How does an antibody grip a surface crowded with opposite charges? This site, on a putative transcriptional regulator from Caldibacillus debilis, mixes arginines, a lysine and glutamates with small polar and hydrophobic residues. A side chain that attracts one neighbour may repel the next, and any polar group that becomes buried needs a partner to replace the water it loses.

The target sequence is: MGMGSRLRALRKENGWTIEITAQKLKLGISTYAGYEEERRTPSVPVLIKLSQLFGVSTDYLLGLTKERDIKRLEYDVSLYLTKSGLHWDGVPLTEEELRPIRNVLKLIAERKSRHL

The starting antibody Fv is: VH: EVQLQESGPSLVKPSQTLSLTCSVTGDSITKRLWSWIRKFPGNKLEYMGYITYDGSASYHPSLKSRISITRDTSKNQYYLQLNSVTTEDTATYYCASFDGEVWGAGTTVTVSS VL: DIVLTQSPATLSVTPGDSVSLSCRASQSVDDDLHWYQQKSHESPRLLIKYANELESGIPSRFSGSGSGTDFTLSINSVETEDFGMYFCQQLGYTPSTFGGGTKLEIK

Modelled complex:
């Protein structure tokens, strides 16, 4: 499955014509149509525009993941809070800062699981 | 290899409807966008419109009131209808892929009494 | 409508010469500008797409440059089979439009 087919499917899901889609992206009509027909490859700035317009990751557009709907992604916080390199709004977090946060989340999860 | 061929009348009377067929071989017409373009005497080219994967069409605004581009996927053909023609519609008519990669040979249509 | 103005209208050259053909748009078409050749009794042939991308099967003596409003088709060392009409087309905005053409002819 190529990027062009993914773009076409996303456009059709929104009920947009090629002309309307090109207008929303501020692209020429044949430029956008060229991406759908795979006769032209988007630049990185255009790829970002496509990701933002359709609400999918650039990895999905490139075919690096099958997950296309960012809003449907579920994140297990316990997996992420134990990883190195965590940031909050661009600020690195230390283990000393993260430990109490993990403890609070663990307590919340334990309370909820008691209702099963 | 994709090939296109226009067919239809070479002479049409004023006020009648010009109807042309583009026959496409070598690929399904549902996989690409397809155009109609005409060349007037004096070498002026005019883009008339195109048809998309799902059969919807986009037209030159000056022609919008009298043009129709349609298709028949079972025959792998798409069509041009131009209503209420005048002598100013005398031209060579081409079918082509939207991106201009492939063109038909063209068909000359004369509009005269 | 976006008007494409091609110049010169006619260009007379000897085979082996290098030439440049101009296409100027009345407003920006970004890079959505395409070049065609049309010889007598033939259909148009796409040479250059998106201002500077050489179409597959077209000789490398053809090249395109420009963006926005000013575009150039260059032919390095014209060959006898290159004589004919050359058209630019913008396909970015409705209605798509063509230039008036440049006739390349033998001197």
């Amino acid at each position: 499955m190529g990027m062009g087919s993914r773009l076409r499917a996303l456009r059709k899901e929104n009920g947009w014509t090629i002309e309307i889609t090109a207008q929303k992206l501020k692209l020429g009509i044949s430029t956008y149509a060229g991406y759908e027909e795979e006769r032209r490859t988007p630049s990185v700035p255009v790829l970002i525009k496509l990701s933002q317009l359709f609400g999918v990751s650039t990895d999905y557009l490139l075919g690096l993941t099958k997950e296309r709907d960012i809003k449907r992604l579920e994140y297990d916080v316990s997996l992420y809070l134990t990883k190195s390199g965590l940031h909050w709004d661009g600020v690195p977090l230390t283990e000393e800062e993260l430990r109490p946060i993990r403890n609070v989340l663990k307590l919340i999860a334990e309370r909820k699981s008691r209702h099963l | 290899e994709v090939q296109l061929q226009e067919s239809g009348p070479s002479l049409v009377k004023p006020s009648q409807t010009l109807s042309l067929t583009c026959s496409v071989t070598g690929d399904s017409i549902t996989k690409r966008l397809w155009s109609w373009i005409r060349k007037f005497p004096g070498n002026k080219l005019e883009y008339m419109g195109y048809i998309t994967y799902d059969g919807s069409a986009s037209y030159h605004p000056s022609l919008k009131s009298r043009i129709s581009i349609t298709r028949d996927t079972s025959k792998n053909q798409y069509y041009l209808q131009l209503n209420s023609v005048t002598t100013e519609d005398t031209a060579t008519y081409y079918c082509a892929s939207f991106d201009g990669e492939v063109w038909g040979a063209g068909t000359t249509v004369t509009v005269s009494s | 409508d976006i008007v494409l103005t091609q110049s010169p209208a006619t260009l007379s050259v000897t085979p082996g010469d290098s030439v440049s053909l101009s296409c100027r748009a009345s407003q920006s078409v970004d890079d959505d500008l395409h070049w065609y050749q049309q010889k007598s009794h033939e259909s148009p042939r796409l040479l250059i797409k998106y201002a500077n991308e050489l179409e597959s099967g077209i000789p490398s003596r053809f090249s395109g440059s420009g963006s926005g409003t000013d575009f150039t088709l260059s032919i390095n060392s014209v060959e006898t089979e290159d004589f004919g009409m050359y058209f630019c087309q913008q396909l970015g905005y409705t209605p798509s439009t063509f230039g008036g053409g440049t006739k390349l002819e033998i001197k």

All structures and outcomes here are model predictions, untested by experiment. Binder residues carry VH or VL, and unprefixed residues belong to the target. Numbering runs sequentially along each chain and follows no antibody scheme. Each design is made from the best design so far and compared with it.

Claim: the VL Asp32→Ala variant is a better binder than the starting design. Agree or disagree? Disagree; it is predicted to bind far worse. In CDR-L1, the aspartate hydrogen-bonds to both the side chains and the backbone of Ser30 and Thr31, near the beginning of a target helix, where backbone NH groups typically need acceptors. Alanine offers none, which probably explains why the model cannot place this variant reliably.

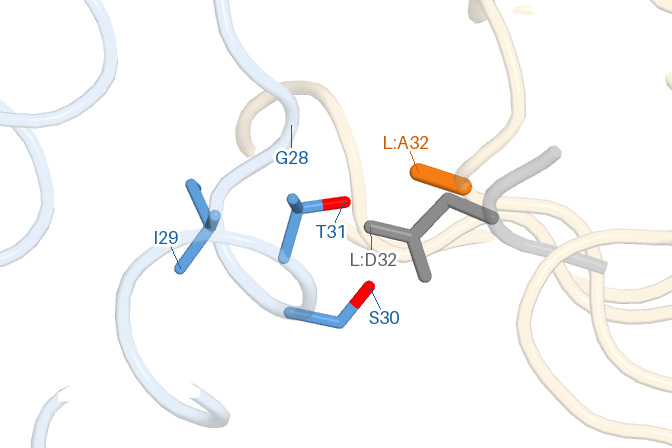
VL Asp32→Ala beside Gly28, Ile29, Ser30 and Thr31, with the old side chain gray, the new one orange and target residues blue. The close-ups each come from a single predicted structure, whose polar contacts are dashed; some don't hold up in repeat predictions, and the text doesn't count them.

Any binding penalty from VL Lys49→Gln? Yes, a predicted penalty. This framework lysine lies near the similarly charged Arg39, so removing its charge might seem helpful. But glutamine finds no lasting contact, and VL Asp32 stops packing against Ser30. The lysine may support neighbouring loops, though the contacts leave the cause unclear.

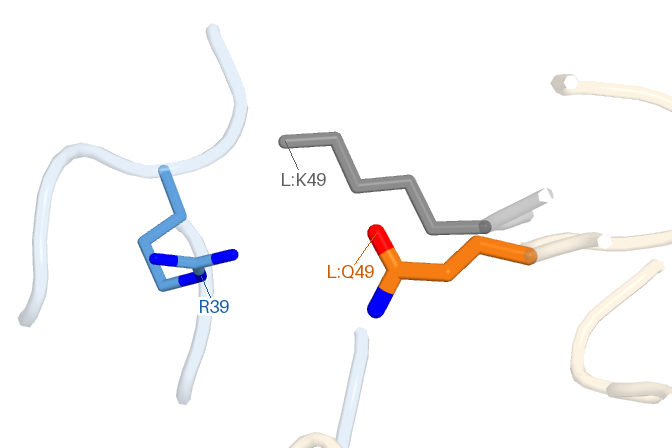
VL Lys49→Gln, shown with Arg39.

Does the VH Tyr53→Phe variant bind the target less well than the best design so far? No, it is predicted to bind better. The CDR-H2 tyrosine hydrogen-bonds to Arg8 and rests against Arg8 and Glu37. Phenylalanine gives up the bond, keeps that packing and also reaches Glu36. Elsewhere, VH Arg32 settles against Arg39 and VH Asp54 against Lys12, while Ser30 loses its hydrogen bond to VL His34 and its packing with VL Asp32. A ring lying against these long charged side chains seems to matter more than the hydroxyl. The mutation is carried forward.

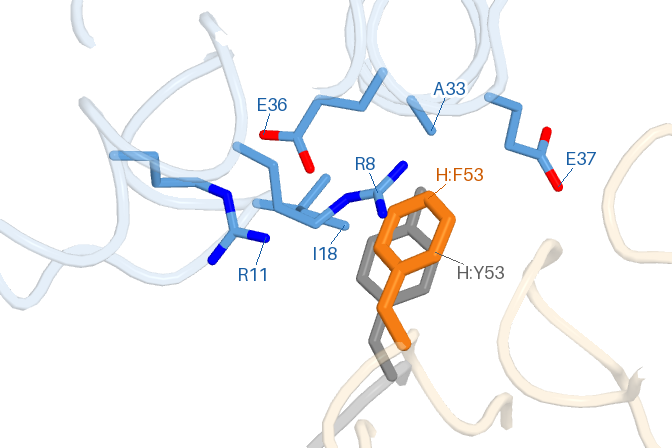
VH Tyr53→Phe among Arg8, Arg11, Ile18, Ala33, Glu36 and Glu37.

What is your verdict on VH Asp54→Gln: a help, a hindrance, or neither? A hindrance to predicted binding. This CDR-H2 aspartate sits against Lys12, whereas the longer, neutral glutamine leans on Arg8 instead. A negative charge probably suits this basic stretch of helix better.

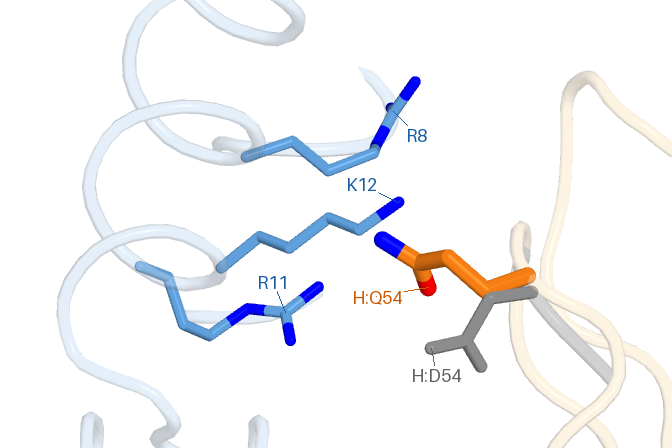
VH Asp54→Gln near Arg8, Arg11 and Lys12.

Does the variant with VL Asp31→Glu and VL Tyr50→Leu retain less affinity than the best design so far? Yes, its predicted affinity is lower. VL Asp31 only grazes Thr31, and glutamate has no consistent partner. In CDR-L2, VL Tyr50 hydrogen-bonds to the Ser30 backbone and packs against Ser30, Thr31 and Arg40; leucine keeps only Arg40. Hydrogen bonds from VL Asp32, VL Leu91 and VL Gly92 to the backbone of Thr31, Ser30 and Ile29, respectively, also disappear. Losing the tyrosine is the likelier cause, but the mutations are not separated.

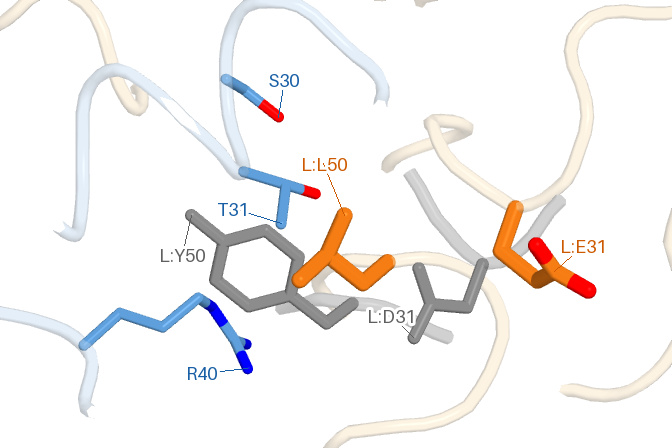
VL Tyr50→Leu and VL Asp31→Glu, with Ser30, Thr31 and Arg40.

Claim: combining VH Arg32→His with VH Phe53→Gln gives a better binder. Agree or disagree? Disagree; predicted binding is much worse. In CDR-H1, histidine trades the arginine's packing on Arg39 for a hydrogen bond to Glu37. Glutamine bonds to Arg8 and packs against it, but loses the ring's contacts with Glu36 and Glu37. New hydrogen bonds apparently fail to repay the lost packing, although neither mutation can be blamed alone.

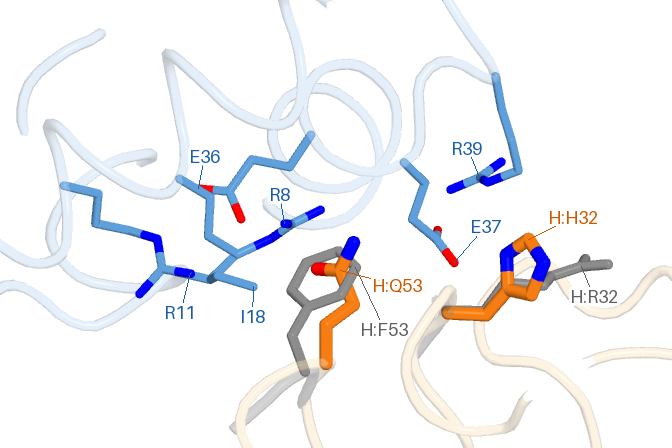
VH Phe53→Gln and VH Arg32→His, with Arg8, Arg11, Ile18, Glu36, Glu37 and Arg39.

Any binding penalty from VH Glu101→Val together with VL Leu91→Val? Yes, the model predicts one. In CDR-H3, valine cannot continue the glutamate's salt bridge to Arg39 and hardly reaches it. In CDR-L3, the other valine preserves the leucine's packing and backbone bond with Ser30. However, VL Asp32 loses its hydrogen bonds to Ser30 and to the Thr31 backbone, while VL Tyr50 gains one to Ser30. Either the missing salt bridge or this rearrangement could be responsible.

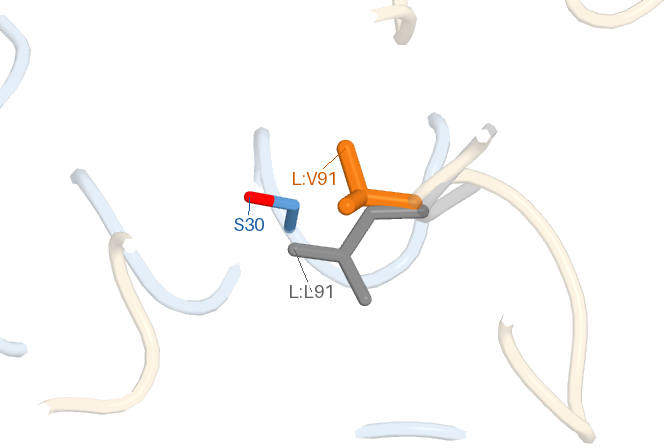
VL Leu91→Val next to Ser30.

Does the VL Asp32→Leu variant bind less well than the best design so far? Yes, far less well in the prediction, and no trustworthy bound arrangement emerges. Leucine roughly matches aspartate in shape but cannot accept hydrogen bonds from Ser30 and Thr31. Filling the space beside Gly28 appears to be no substitute for that chemistry.

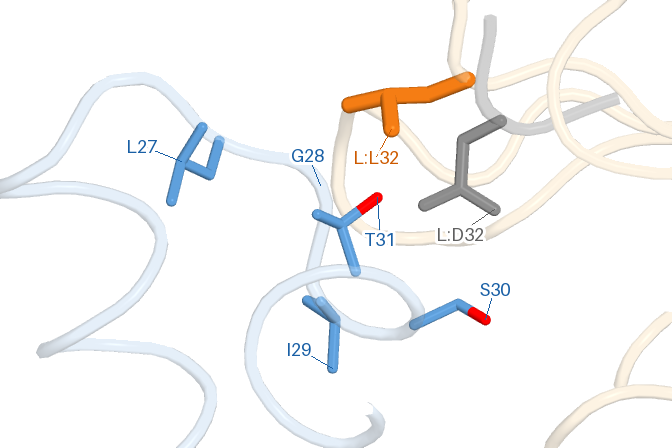
VL Asp32→Leu, with Leu27, Gly28, Ile29, Ser30 and Thr31.

How would you judge VH Phe53→Tyr with VL Leu91→Asn: a help, a hindrance, or neither? Neither, really; predicted binding is about the same. Tyrosine packs against Arg8 and Glu37 but misses Glu36, while asparagine keeps the leucine's packing and backbone bond with Ser30. VH Asp99 and VH Glu101 take over from VH Arg32 in packing against Arg39, VL His34 regains its bond to Ser30, and VH Asp54 leaves Lys12. Gains and losses may cancel. The best design so far keeps its phenylalanine and leucine.

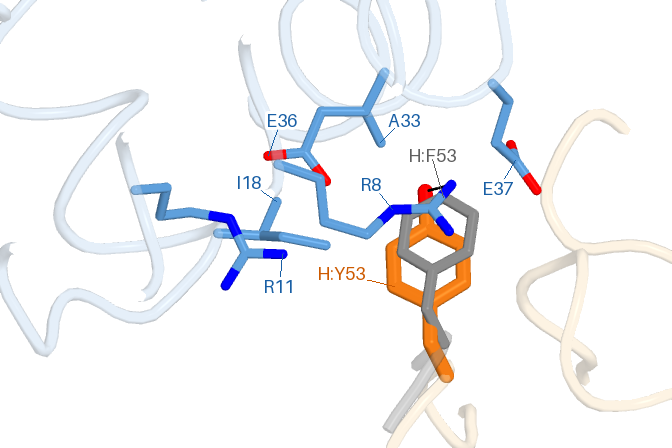
VH Phe53→Tyr among Arg8, Arg11, Ile18, Ala33, Glu36 and Glu37.

Does pairing VL Asp32→Gly with VL Tyr50→Ile leave less affinity for the target? Yes, less is predicted. Glycine forfeits the aspartate's hydrogen bonds and only brushes Gly28, while isoleucine keeps just the tyrosine's contact with Arg40. The backbone bonds from VL Leu91 to Ser30 and VL Gly92 to Ile29 vanish too, although VL His34 bonds to Ser30. Both mutations remove partners of the same target segment, a plausible reason for the decline. The contacts do not explain why this pair fares less badly than alanine or leucine alone at VL position 32.

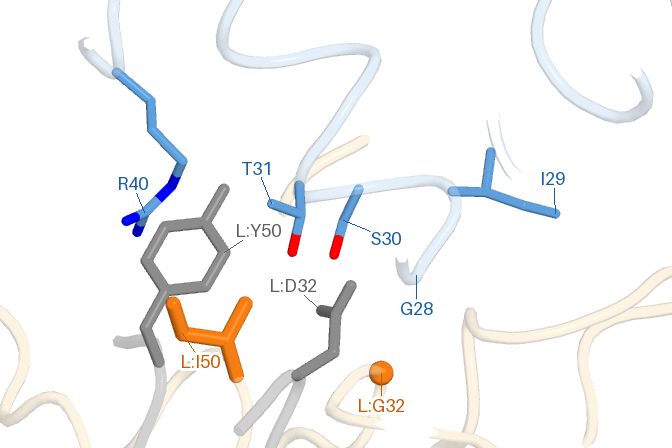
VL Tyr50→Ile and VL Asp32→Gly, with Gly28, Ile29, Ser30, Thr31 and Arg40.

Claim: VH Tyr50→His plus VL Tyr93→Gly makes a better binder. Agree or disagree? Disagree; it is expected to bind worse. VH Tyr50, in CDR-H2, packs against Glu19 and hydrogen-bonds to it, whereas the shorter histidine makes no stable contact. VL position 93, in CDR-L3, only skims Ile29 with either residue. VL Leu91 gains a backbone bond to Ile29, but some packing on Lys12, Ser30 and Ala33 is lost. Letting go of Glu19 is a plausible cause, though glycine could also loosen its loop.

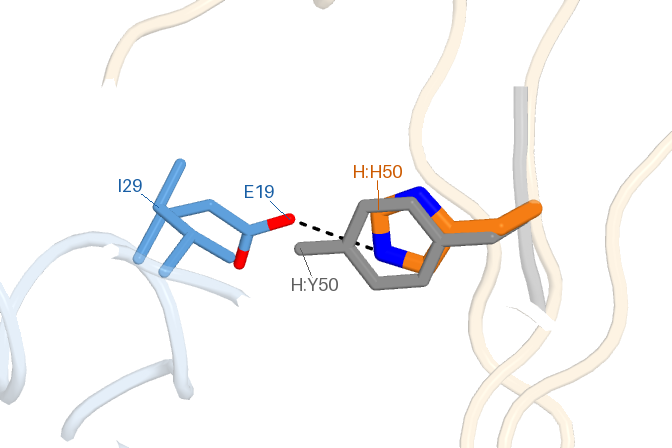
VH Tyr50→His, with Glu19 and Ile29.

Any binding penalty from VL Asp31→Ser with VL Thr94→Val? None; the prediction shows a bonus. Serine has no regular target contact, but the aspartate's touch on Thr31 is marginal anyway. In CDR-L3, valine replaces the threonine's hydrogen bond to Glu19 with packing, which may be affordable because VH Tyr50 and VH Ser58 already supply hydroxyls to that carboxylate. Ser30 also gains hydrogen bonds from VL His34 and the VL Leu91 backbone. The credit belongs to the pair, and both mutations are carried forward.

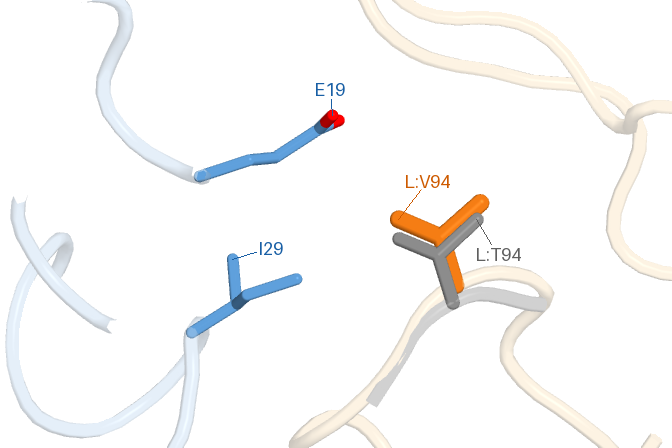
VL Thr94→Val, with Glu19 and Ile29.

Does the VH Arg32→Glu variant bind less well than the best design so far? Yes, it is predicted to bind far less well, and its position on the target becomes uncertain. The arginine packs against Arg39 despite their shared charge, so reversing that charge looks attractive. But Glu37, VH Asp99 and VH Glu101 also occupy this region. Glutamate may overload it with negative charge while sacrificing the arginine's packing.

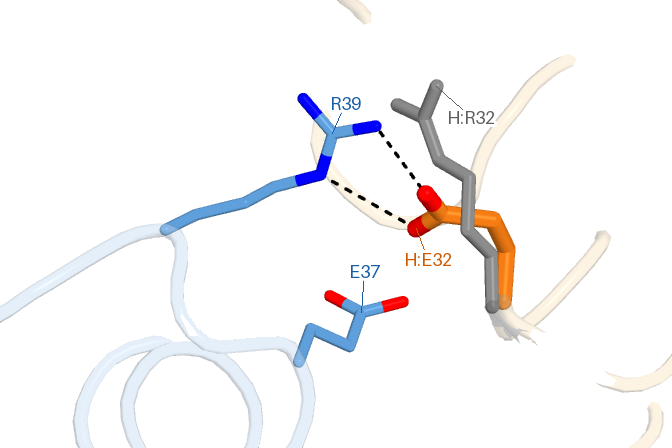
VH Arg32→Glu, with Glu37 and Arg39.

Your verdict on VH Phe53→Tyr with VL Leu91→Val: a help, a hindrance, or neither? A large hindrance to predicted binding. Tyrosine keeps the ring's contacts with Arg8, Glu36 and Glu37, but VH Asp54 loses the salt bridge it makes to Lys12 in the best design so far. With valine, VL position 91 keeps its packing and backbone-to-backbone bond with Ser30 but drops a second bond. VL Asp32 exchanges its bonds to Ser30 for one to the Gly28 backbone, and VL Tyr50 picks up a bond to Ser30. The earlier VL Leu91→Val design shows a similar shift, hinting that branching close to the backbone disturbs this network, though valine is never tested alone.

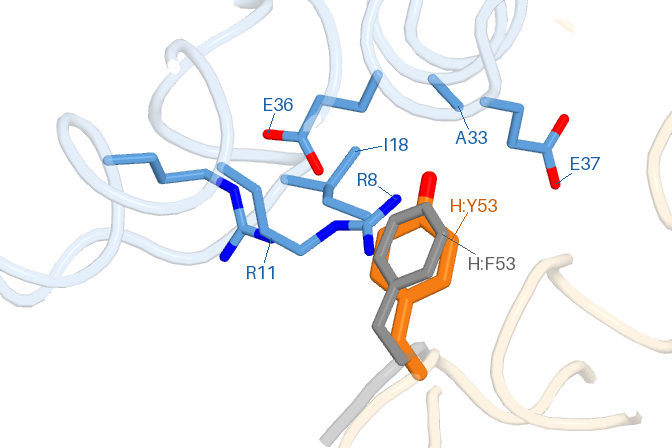
VH Phe53→Tyr, with Arg8, Arg11, Ile18, Ala33, Glu36 and Glu37.

Does the VL Asp32→Phe variant retain less affinity than the best design so far? Yes, far less by prediction, with no dependable model of the complex. The ring cannot reproduce the carboxylate's bonds to Ser30 and Thr31, and its bulk may also crowd the backbone around Gly28.

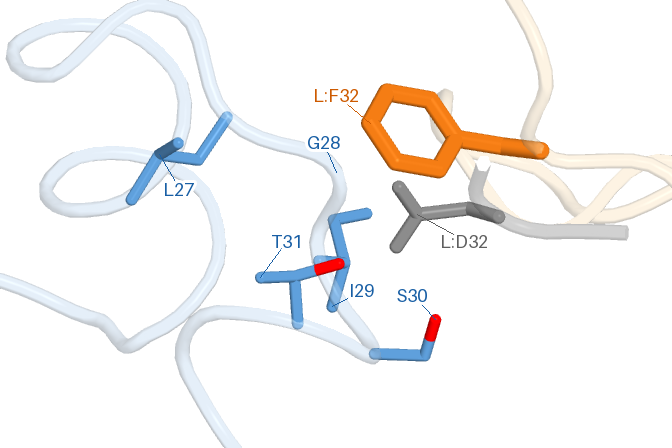
VL Asp32→Phe, with Leu27, Gly28, Ile29, Ser30 and Thr31.

Claim: the VL Asp32→Arg variant is a better binder. Agree or disagree? Disagree; computed binding is far worse, and the model settles on no convincing placement. Arginine is polar, but it donates hydrogen bonds where aspartate accepts them from Ser30 and Thr31. The missing acceptor is the likely common problem for every replacement tried here.

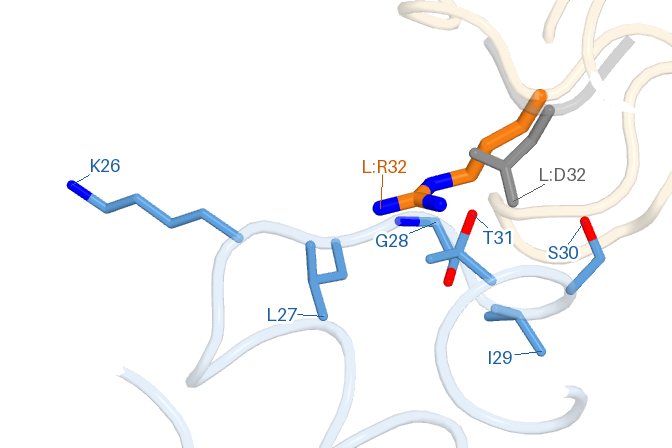
VL Asp32→Arg, laid onto the earlier design's pose, with Lys26, Leu27, Gly28, Ile29, Ser30 and Thr31.

The best design overall carries VH Tyr53→Phe, VL Asp31→Ser and VL Thr94→Val. It is predicted to bind far better than the starting design, with a confidently modelled interface.

Its sequence is: VH: EVQLQESGPSLVKPSQTLSLTCSVTGDSITKRLWSWIRKFPGNKLEYMGYITFDGSASYHPSLKSRISITRDTSKNQYYLQLNSVTTEDTATYYCASFDGEVWGAGTTVTVSS VL: DIVLTQSPATLSVTPGDSVSLSCRASQSVDSDLHWYQQKSHESPRLLIKYANELESGIPSRFSGSGSGTDFTLSINSVETEDFGMYFCQQLGYVPSTFGGGTKLEIK

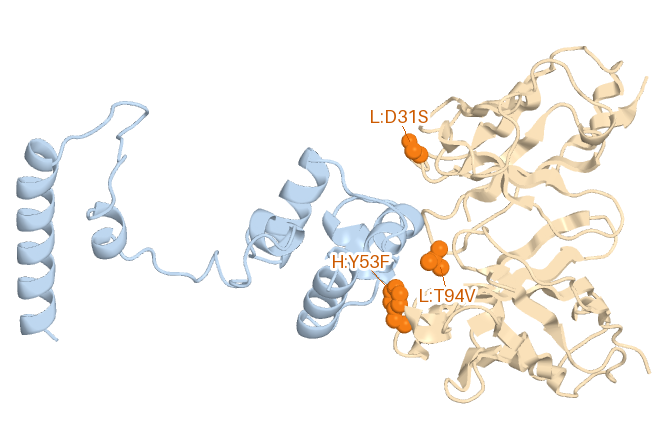
The whole final complex, with the target pale blue, the binder pale orange and side chains that differ from the start as orange spheres.

So what does this target want from a binder? Above all, the predictions favor a compact hydrogen-bond acceptor, VL Asp32, facing Ser30 and Thr31. Around it sit VL Tyr50, VL His34 and the backbone of VL Leu91 and VL Gly92. At VH position 53 they favor a plain aromatic ring against Arg8, Glu36 and Glu37, with an acid at VH position 54 for Lys12. Glu19 is met by the hydroxyls of VH Tyr50 and VH Ser58 and the nonpolar VL Val94, which is favored in combination with VL Ser31.

The modelled interface also pairs VH Asp99 and VH Glu101 with Arg39, and VL Glu53 with Arg40, while VH Leu33 packs against Ile18 and Glu37, and VH Phe98 against Ser30 and Ala33. Of these, only VH Glu101 is varied, and never alone.

The predictions argue against replacing VL Asp32 and, on evidence from paired mutations only, against losing either Tyr50 or placing valine at VL position 91. They also warn against removing a positive charge just because another lies nearby: both VH Arg32 and VL Lys49 are favored over the replacements tried, despite sitting close to Arg39.